The target is the DUF4176 domain-containing protein from Listeria grayi.

Target sequence: MLTKDALPIGSIVYLKKSLKKIMITGRLIIDSEKEEQVVFDYSGCEYPKGVVDETILAFNQEDITDVRYRGYSDDDEEELIKRMMEWQEEELGLKQQEEASELEL

Starting binder sequence: QYSVEGWTIYPIRLGNVYQFIFEKVDTGFIINVLIRQDKDEKDSFEEVLKKGIKIFKKKVLKQ

The two are predicted to dock like this:
């Protein structure tokens, strides 16, 4: 789940179980391969190759083992982070309502 | 130009992966839908786009 410390686009990280550097290319990723359309925190590609084929990865904050470079951030990025966090909280709240409704009879 | 209910859609195809970037027109908010297909799937771009919009409507617009 993204927080106010979310990594900007262009950040370079290492993930669990991989020796490859990954550059973050997007946030809030709905991956259709999962039965429930799972939402991932980040998408990324191999650094320094970039986006060169179907090797776009989707992963979460907890999959990151090291941050090699934190990307550029300004007021525009901070505003976008707020909107992403708001969307995640709305999604979490609706999921909790849906679960409560399923317990009614 | 592709759009749905106040969002602009930017399609990117990378082999058998489609990335649809949905941007909310009034705020610039971004959500992405990734659709991964097997190499032998023959869906047209239009068919994949319809699938992406369906997922977006369900997951983001709660329809």
């Amino acid at each position: 789940m993204l927080t106010k410390d979310a990594l900007p686009i262009g950040s370079i990280v290492y993930l669990k179980k991989s020796l490859k550097k990954i550059m973050i290319t997007g946030r809030l990723i709905i991956d259709s391969e999962k039965e429930e359309q799972v939402v991932f925190d980040y998408s990324g590609c191999e650094y320094p190759k970039g986006v060169v084929d179907e090797t776009i990865l989707a992963f979460n904050q907890e999959d990151i083992t090291d941050v090699r470079y934190r990307g550029y951030s300004d007021d525009d990025e901070e505003e976008l982070i707020k909107r992403m966090m708001e969307w995640q909280e709305e999604e979490l709240g609706l999921k909790q309502q849906e679960e409560a409704s399923e317990l009614e009879l | 130009q592709y759009s749905v209910e106040g969002w602009t859609i930017y399609p990117i195809r990378l082999g058998n992966v489609y990335q649809f970037i949905f941007e909310k027109v009034d705020t610039g908010f971004i959500i992405n839908v990734l659709i991964r297909q097997d190499k032998d799937e023959k869906d047209s771009f239009e068919e994949v786009l319809k699938k992406g919009i369906k997922i977006f409507k369900k997951k983001v617009l709660k329809q």

Every structure and outcome here comes from computed predictions of the interface, not from measurement.

The first candidate, G15->I in a binder loop, ranked about level with the starting design. Glycine had no stable contact with the target, while isoleucine rested against target D53. Small gains and losses elsewhere may have cancelled out, and the mutation was not kept.

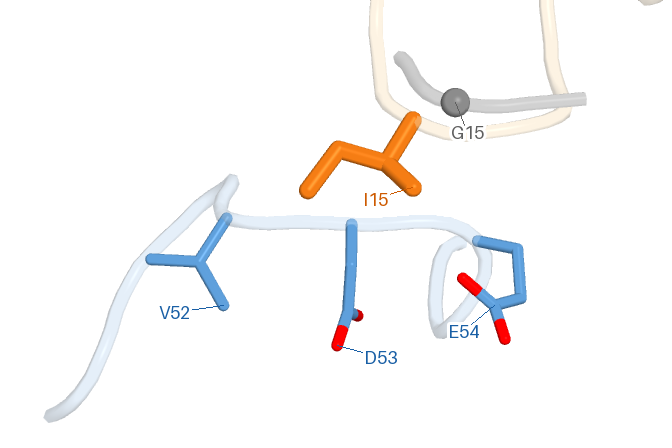
G15->I near target V52, D53 and E54, with the old side chain gray, the new one orange and target residues blue. Here and below, any dashes link polar atoms that lie close in one sampled model; the text counts only contacts that most of the models share.

With V33->I/R36->N, both on the binder's fourth strand, computed binding went down. Position 33 lay against target I30 either way. R36, however, had formed salt bridges with target D31 and E33 and a hydrogen bond to the backbone of target I56. The shorter, neutral asparagine still reached both acids but lost those bonds, making it the likelier cause.

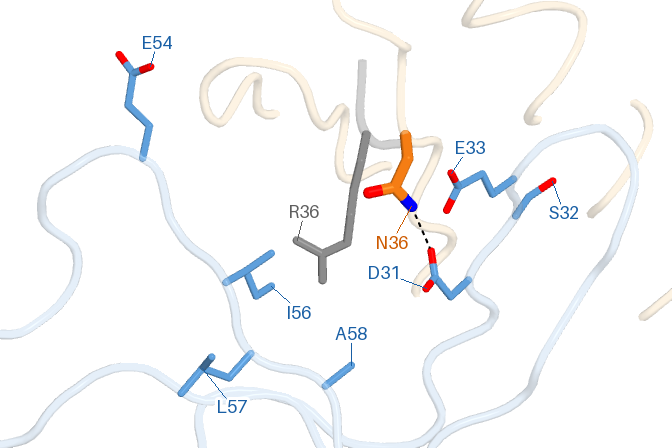
R36->N beside target D31, S32, E33 and I56.

R36->E on its own was predicted to be damaging. Glutamate held none of arginine's contacts and found no lasting replacement. It put a negative charge near target D31 and E33, so repulsion probably compounded the loss of the salt bridges.

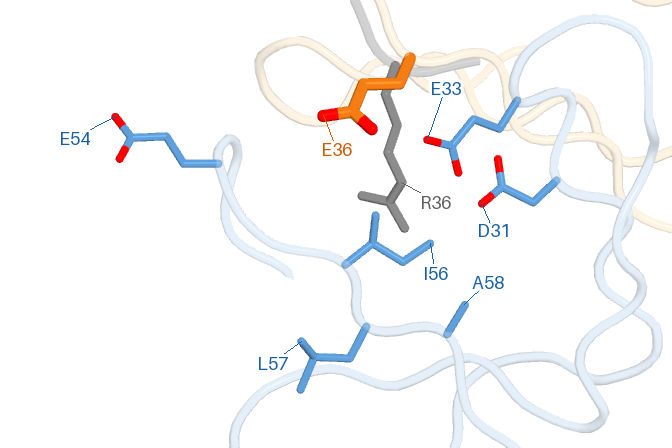
R36->E with target D31, E33, E54 and I56.

I35->V/K54->R ranked higher and became the best design so far. Position 35, on the fourth strand, only grazed target S32 before and after, and position 54, in the binder's helix, had no consistent target partner. Nearby, binder R36 gained a backbone hydrogen bond to target S32, and binder I55 settled against that same serine. The mutated residues' own contacts do not explain the gain.

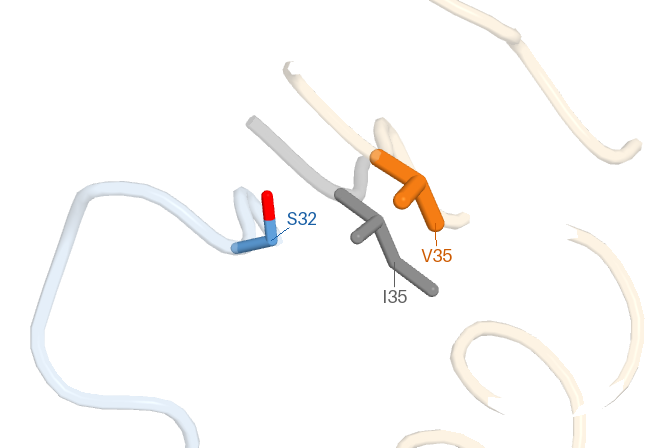
I35->V next to target S32.

Next came V33->Y/L34->W, which ranked far lower. Binder V33 had touched target I30, while binder L34 had lain against target I29 and D31 and paired its backbone with target I30 and S32. With both aromatics present, the binder could not be placed reliably. Crowding of the paired strands is plausible, but only a guess.

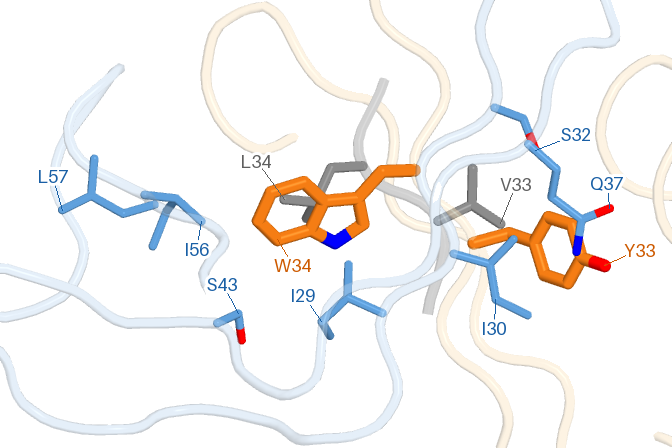
V33->Y/L34->W with target I29, I30, S32 and I56.

L14->I/V33->L was expected to hurt. On the binder's second strand, isoleucine kept leucine's contacts with target V51 and I56 and added target V52, and position 33 stayed on target I30. Binder I55 slipped off target S32, but the contacts offer no clear reason for the drop.

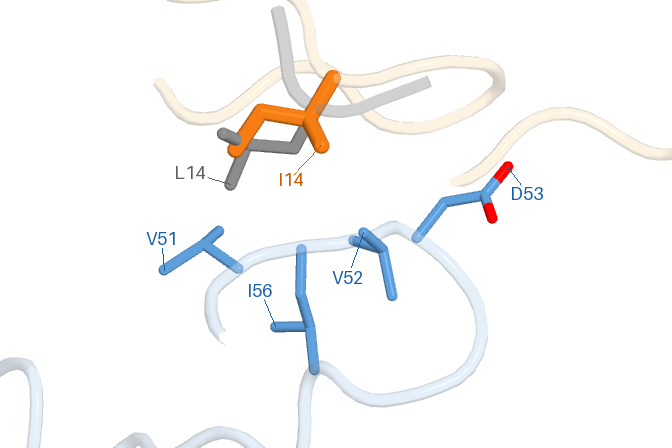
L14->I among target V51, V52, D53 and I56.

Computed binding fell with N16->I/L34->F. In its binder loop, I16 made firmer contact with target E54. F34 preserved the backbone pairing and reached target S43 and I56, while binder R36 lost its salt bridge to target E33 and its hydrogen bond to target I56. The bulky ring may have made its contacts at the arginine's expense.

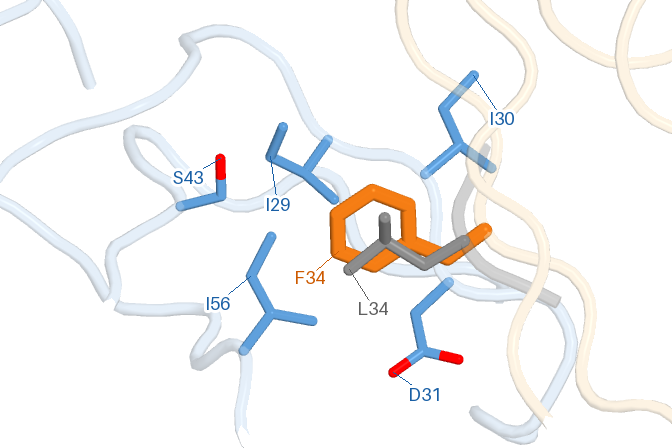
L34->F near target I29, S43 and I56.

The single mutation N32->E was predicted to be advantageous and was carried forward. This fourth-strand position remained against target I29 and backbone-paired with target L28 and I30, but traded a hydrogen bond to the backbone of target R27 for one to target S43. Binder L14 also gained contact with target V52 and a backbone bond with target E54. Glutamate's longer reach may have let the sheet sit better.

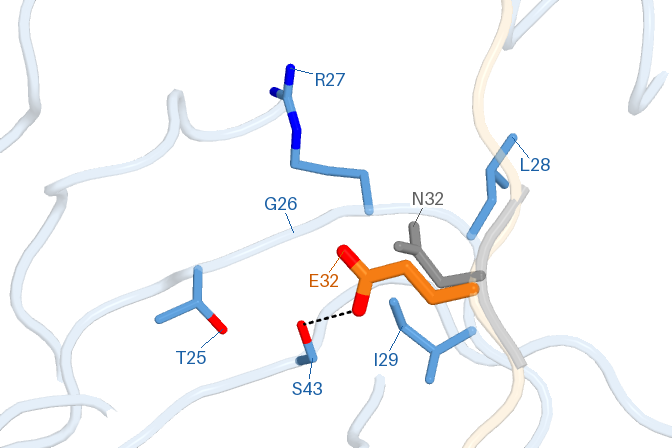
N32->E with target R27, L28, I29 and S43.

E32->D/V60->I ranked far below this new best design so far. Aspartate, one carbon shorter, kept the strand pairing but lost the bond to target S43, and binder L14 gave up its recent gains. In the binder's helix, I60 added target I30 to an existing contact with target W87. The losses point toward position 32, although the two mutations were not separated.

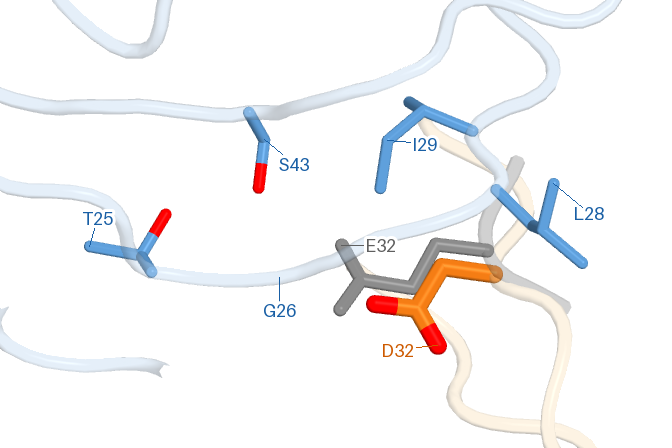
E32->D alongside target L28, I29 and S43.

For N16->Y/R36->T, computed binding dropped sharply. Tyrosine leaned on target E54, and threonine retained contact with target S32 and E33. Gone were the salt bridges to target D31 and E33 and the hydrogen bonds to the backbone of target E54 and I56. This acidic patch again appeared to prefer a long, positive side chain.

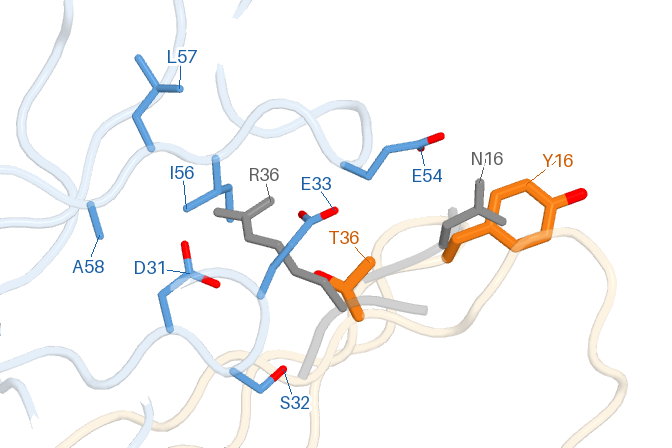
N16->Y/R36->T with target D31, E33, E54 and I56.

L14->F/F29->Y was predicted to be severely damaging. Binder F29, on the fourth strand, had nestled among target L28, R83, M84 and W87, but tyrosine kept only R83, perhaps because its hydroxyl suited that largely nonpolar surface poorly. Position 14 likewise retained only target V51 and lost its backbone bond with target E54. Either retreat could have been costly.

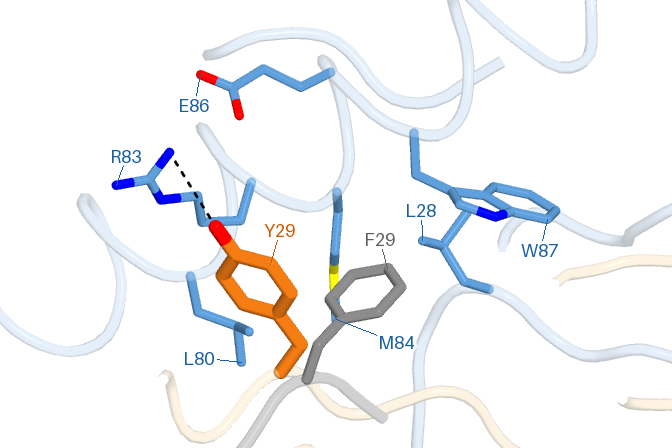
F29->Y near target L28, R83, M84 and W87.

The pair L34->K/K62->A ranked much lower. K34 formed a salt bridge with target D31 but left the hydrophobic side chain of target I29, and binder R36 no longer lay against that aspartate. Near the binder's end, alanine removed the salt bridge to target E91. The new charge pair apparently could not repay these losses.

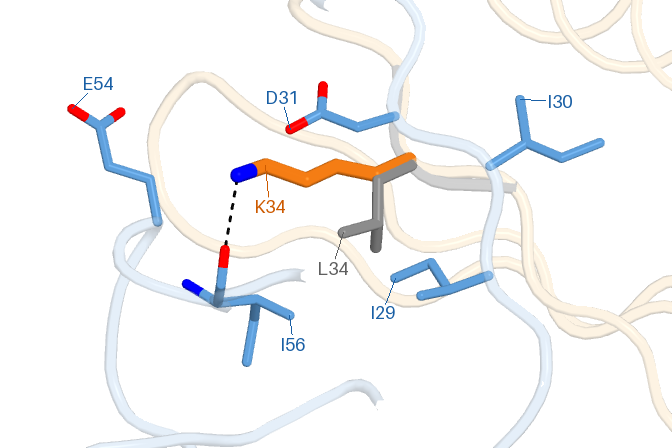
L34->K beside target I29, D31 and I56.

With F29->M/I30->P, computed binding went up, and both mutations joined the best design so far. Flexible methionine kept target R83, M84 and W87 and exchanged target L28 for L80, while binder I31 picked up target L28. Binder I30 had only brushed target R27 and L28, whereas proline sat against target L80 and M84. Together they seem to have covered the helix's nonpolar face more fully.

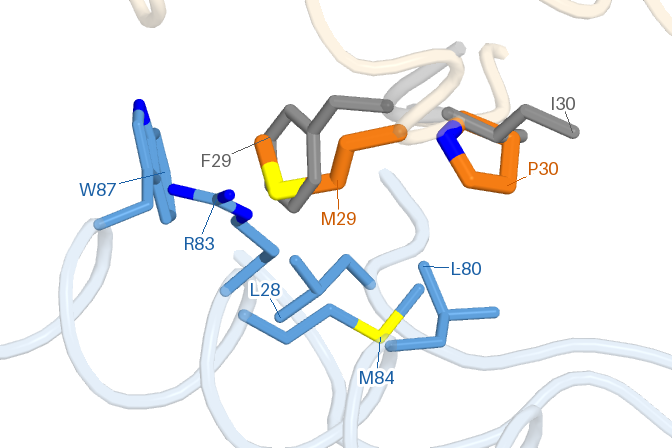
F29->M/I30->P with target L28, L80, R83, M84 and W87.

K59->V, in the binder's helix, was predicted to be tolerated, with no gain, and was not adopted. Lysine had touched target I30, Q37 and V39 and formed a salt bridge with target E91. Valine simply rested on target I30 and V38, suggesting that this salt bridge was dispensable.

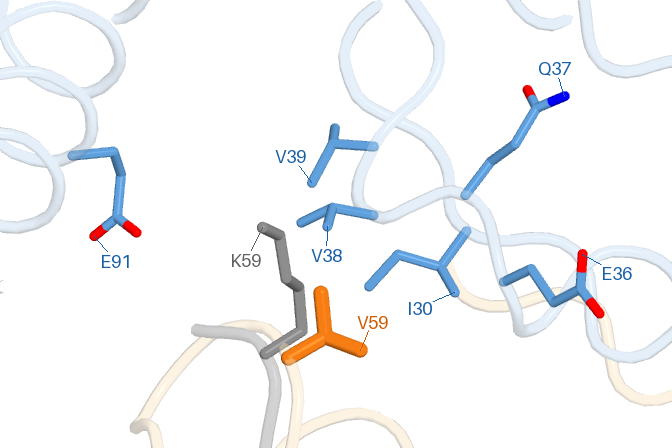
K59->V near target I30, Q37, V38 and E91.

Combining mutations as N16->R/K59->V left the ranking essentially unchanged. Position 16 went from skimming target E54 to making a backbone hydrogen bond with it, and V59 touched target I30 and Q37. The added bond brought no evident benefit, and neither mutation was kept.

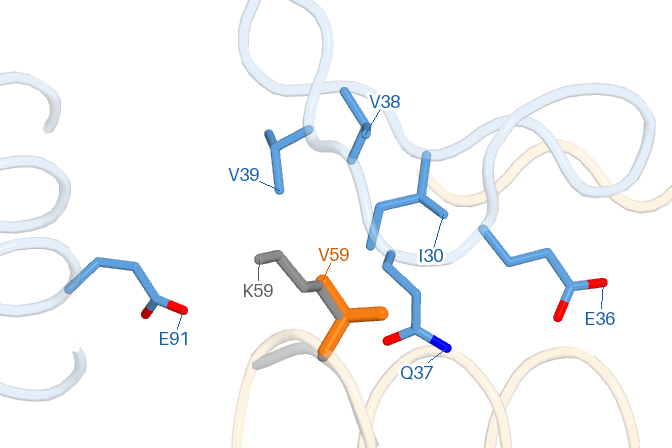
K59->V with target I30, Q37, V39 and E91.

E32->M/L34->G was expected to hurt badly. Both positions had paired the binder's backbone with the target's and rested against target I29, and no dependable model of the complex emerged once they changed. Glycine has no side chain to bury and tends to destabilize strands, so it is a reasonable suspect, though methionine may have contributed.

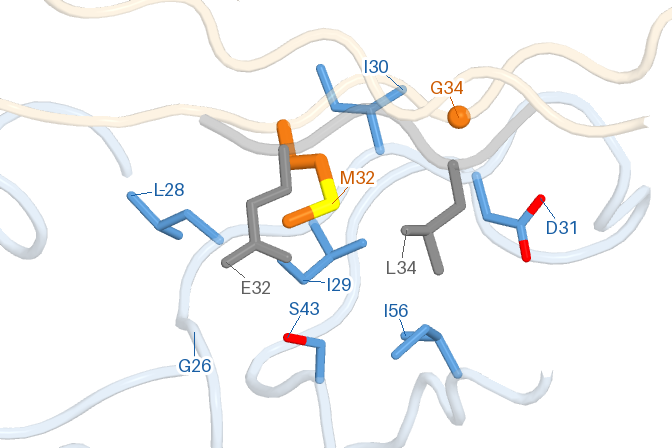
E32->M/L34->G along target L28, I29, I30 and S43.

L34->I alone ranked lower. Isoleucine kept target I29 and the strand pairing and added target I56, but lost contact with target D31 and a hydrogen bond to target S32. Binder L14 and R36 both lost their bonds to the backbone of target E54. Because the two side chains are isomers, shape appears to matter here as well as hydrophobicity.

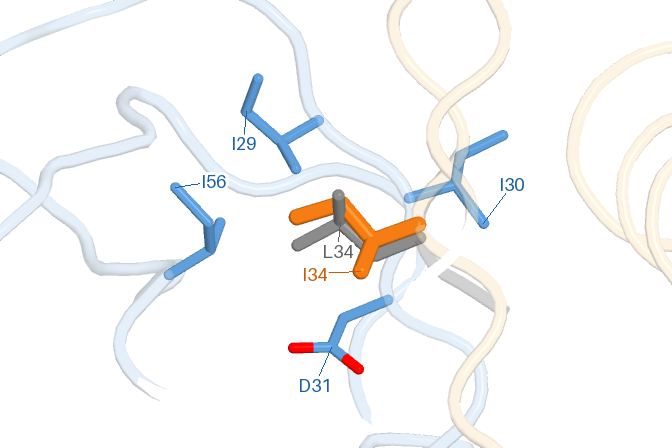
L34->I among target I29, I30, D31 and I56.

Computed binding held roughly steady with L14->Q/E32->V, which was not carried forward. Glutamine kept only target V51 and D53. Valine preserved the backbone pairing and contact with target I29 but lost the bond to target S43, so that bond was apparently not essential. Valine's preference for strands, or new contacts from binder Q19 and L34 to target I56, may have compensated.

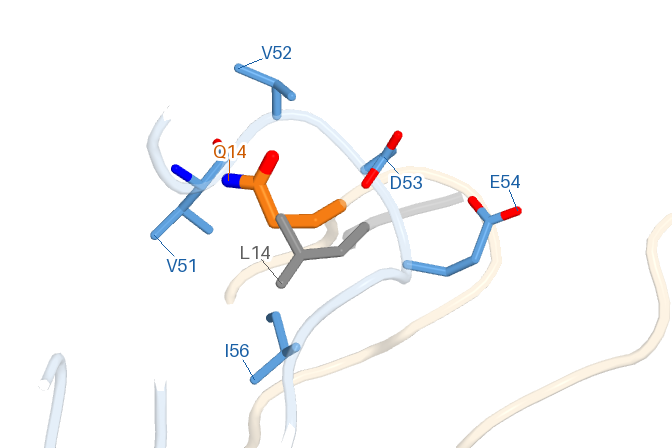
L14->Q beside target V51, D53, E54 and I56.

The best design overall carried F29->M/I30->P/N32->E/I35->V/K54->R and ranked far higher than the start, with a confidently predicted interface.

Final binder sequence: QYSVEGWTIYPIRLGNVYQFIFEKVDTGMPIEVLVRQDKDEKDSFEEVLKKGIRIFKKKVLKQ

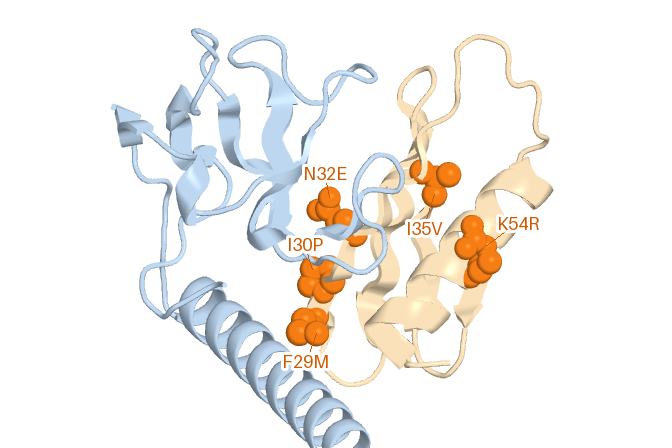
The final complex, with the target pale blue, the binder pale orange and side chains that differ from the start as orange spheres.

For this target, the predictions favor a binder strand whose backbone pairs with target L28, I30 and S32 through positions 32 and 34. Position 34 did best as leucine, lying against target I29. Even isoleucine ranked lower, as did every pair of mutations that put an aromatic, lysine or glycine there. At position 32, glutamate improved on asparagine, and among paired mutations valine was tolerated while aspartate fared poorly. Between them, valine is the safest choice at 33, although larger residues were only tried alongside other changes.

At one end of that strand, the predictions favor arginine at 36, facing target D31 and E33, over a short neutral or acidic residue. At the other, they favor nonpolar cover for target L28, L80, M84 and W87, supplied here by binder M29, P30 and I31. Leucine at 14 suited the patch around target V51 and I56, though glutamine was tolerated in one pair, and phenylalanine at 14 together with tyrosine at 29 is best avoided. Binder positions 15 and 59 appeared more forgiving. Overall, the predictions favor preserving the paired strand, its leucine and its arginine over adding contacts around them.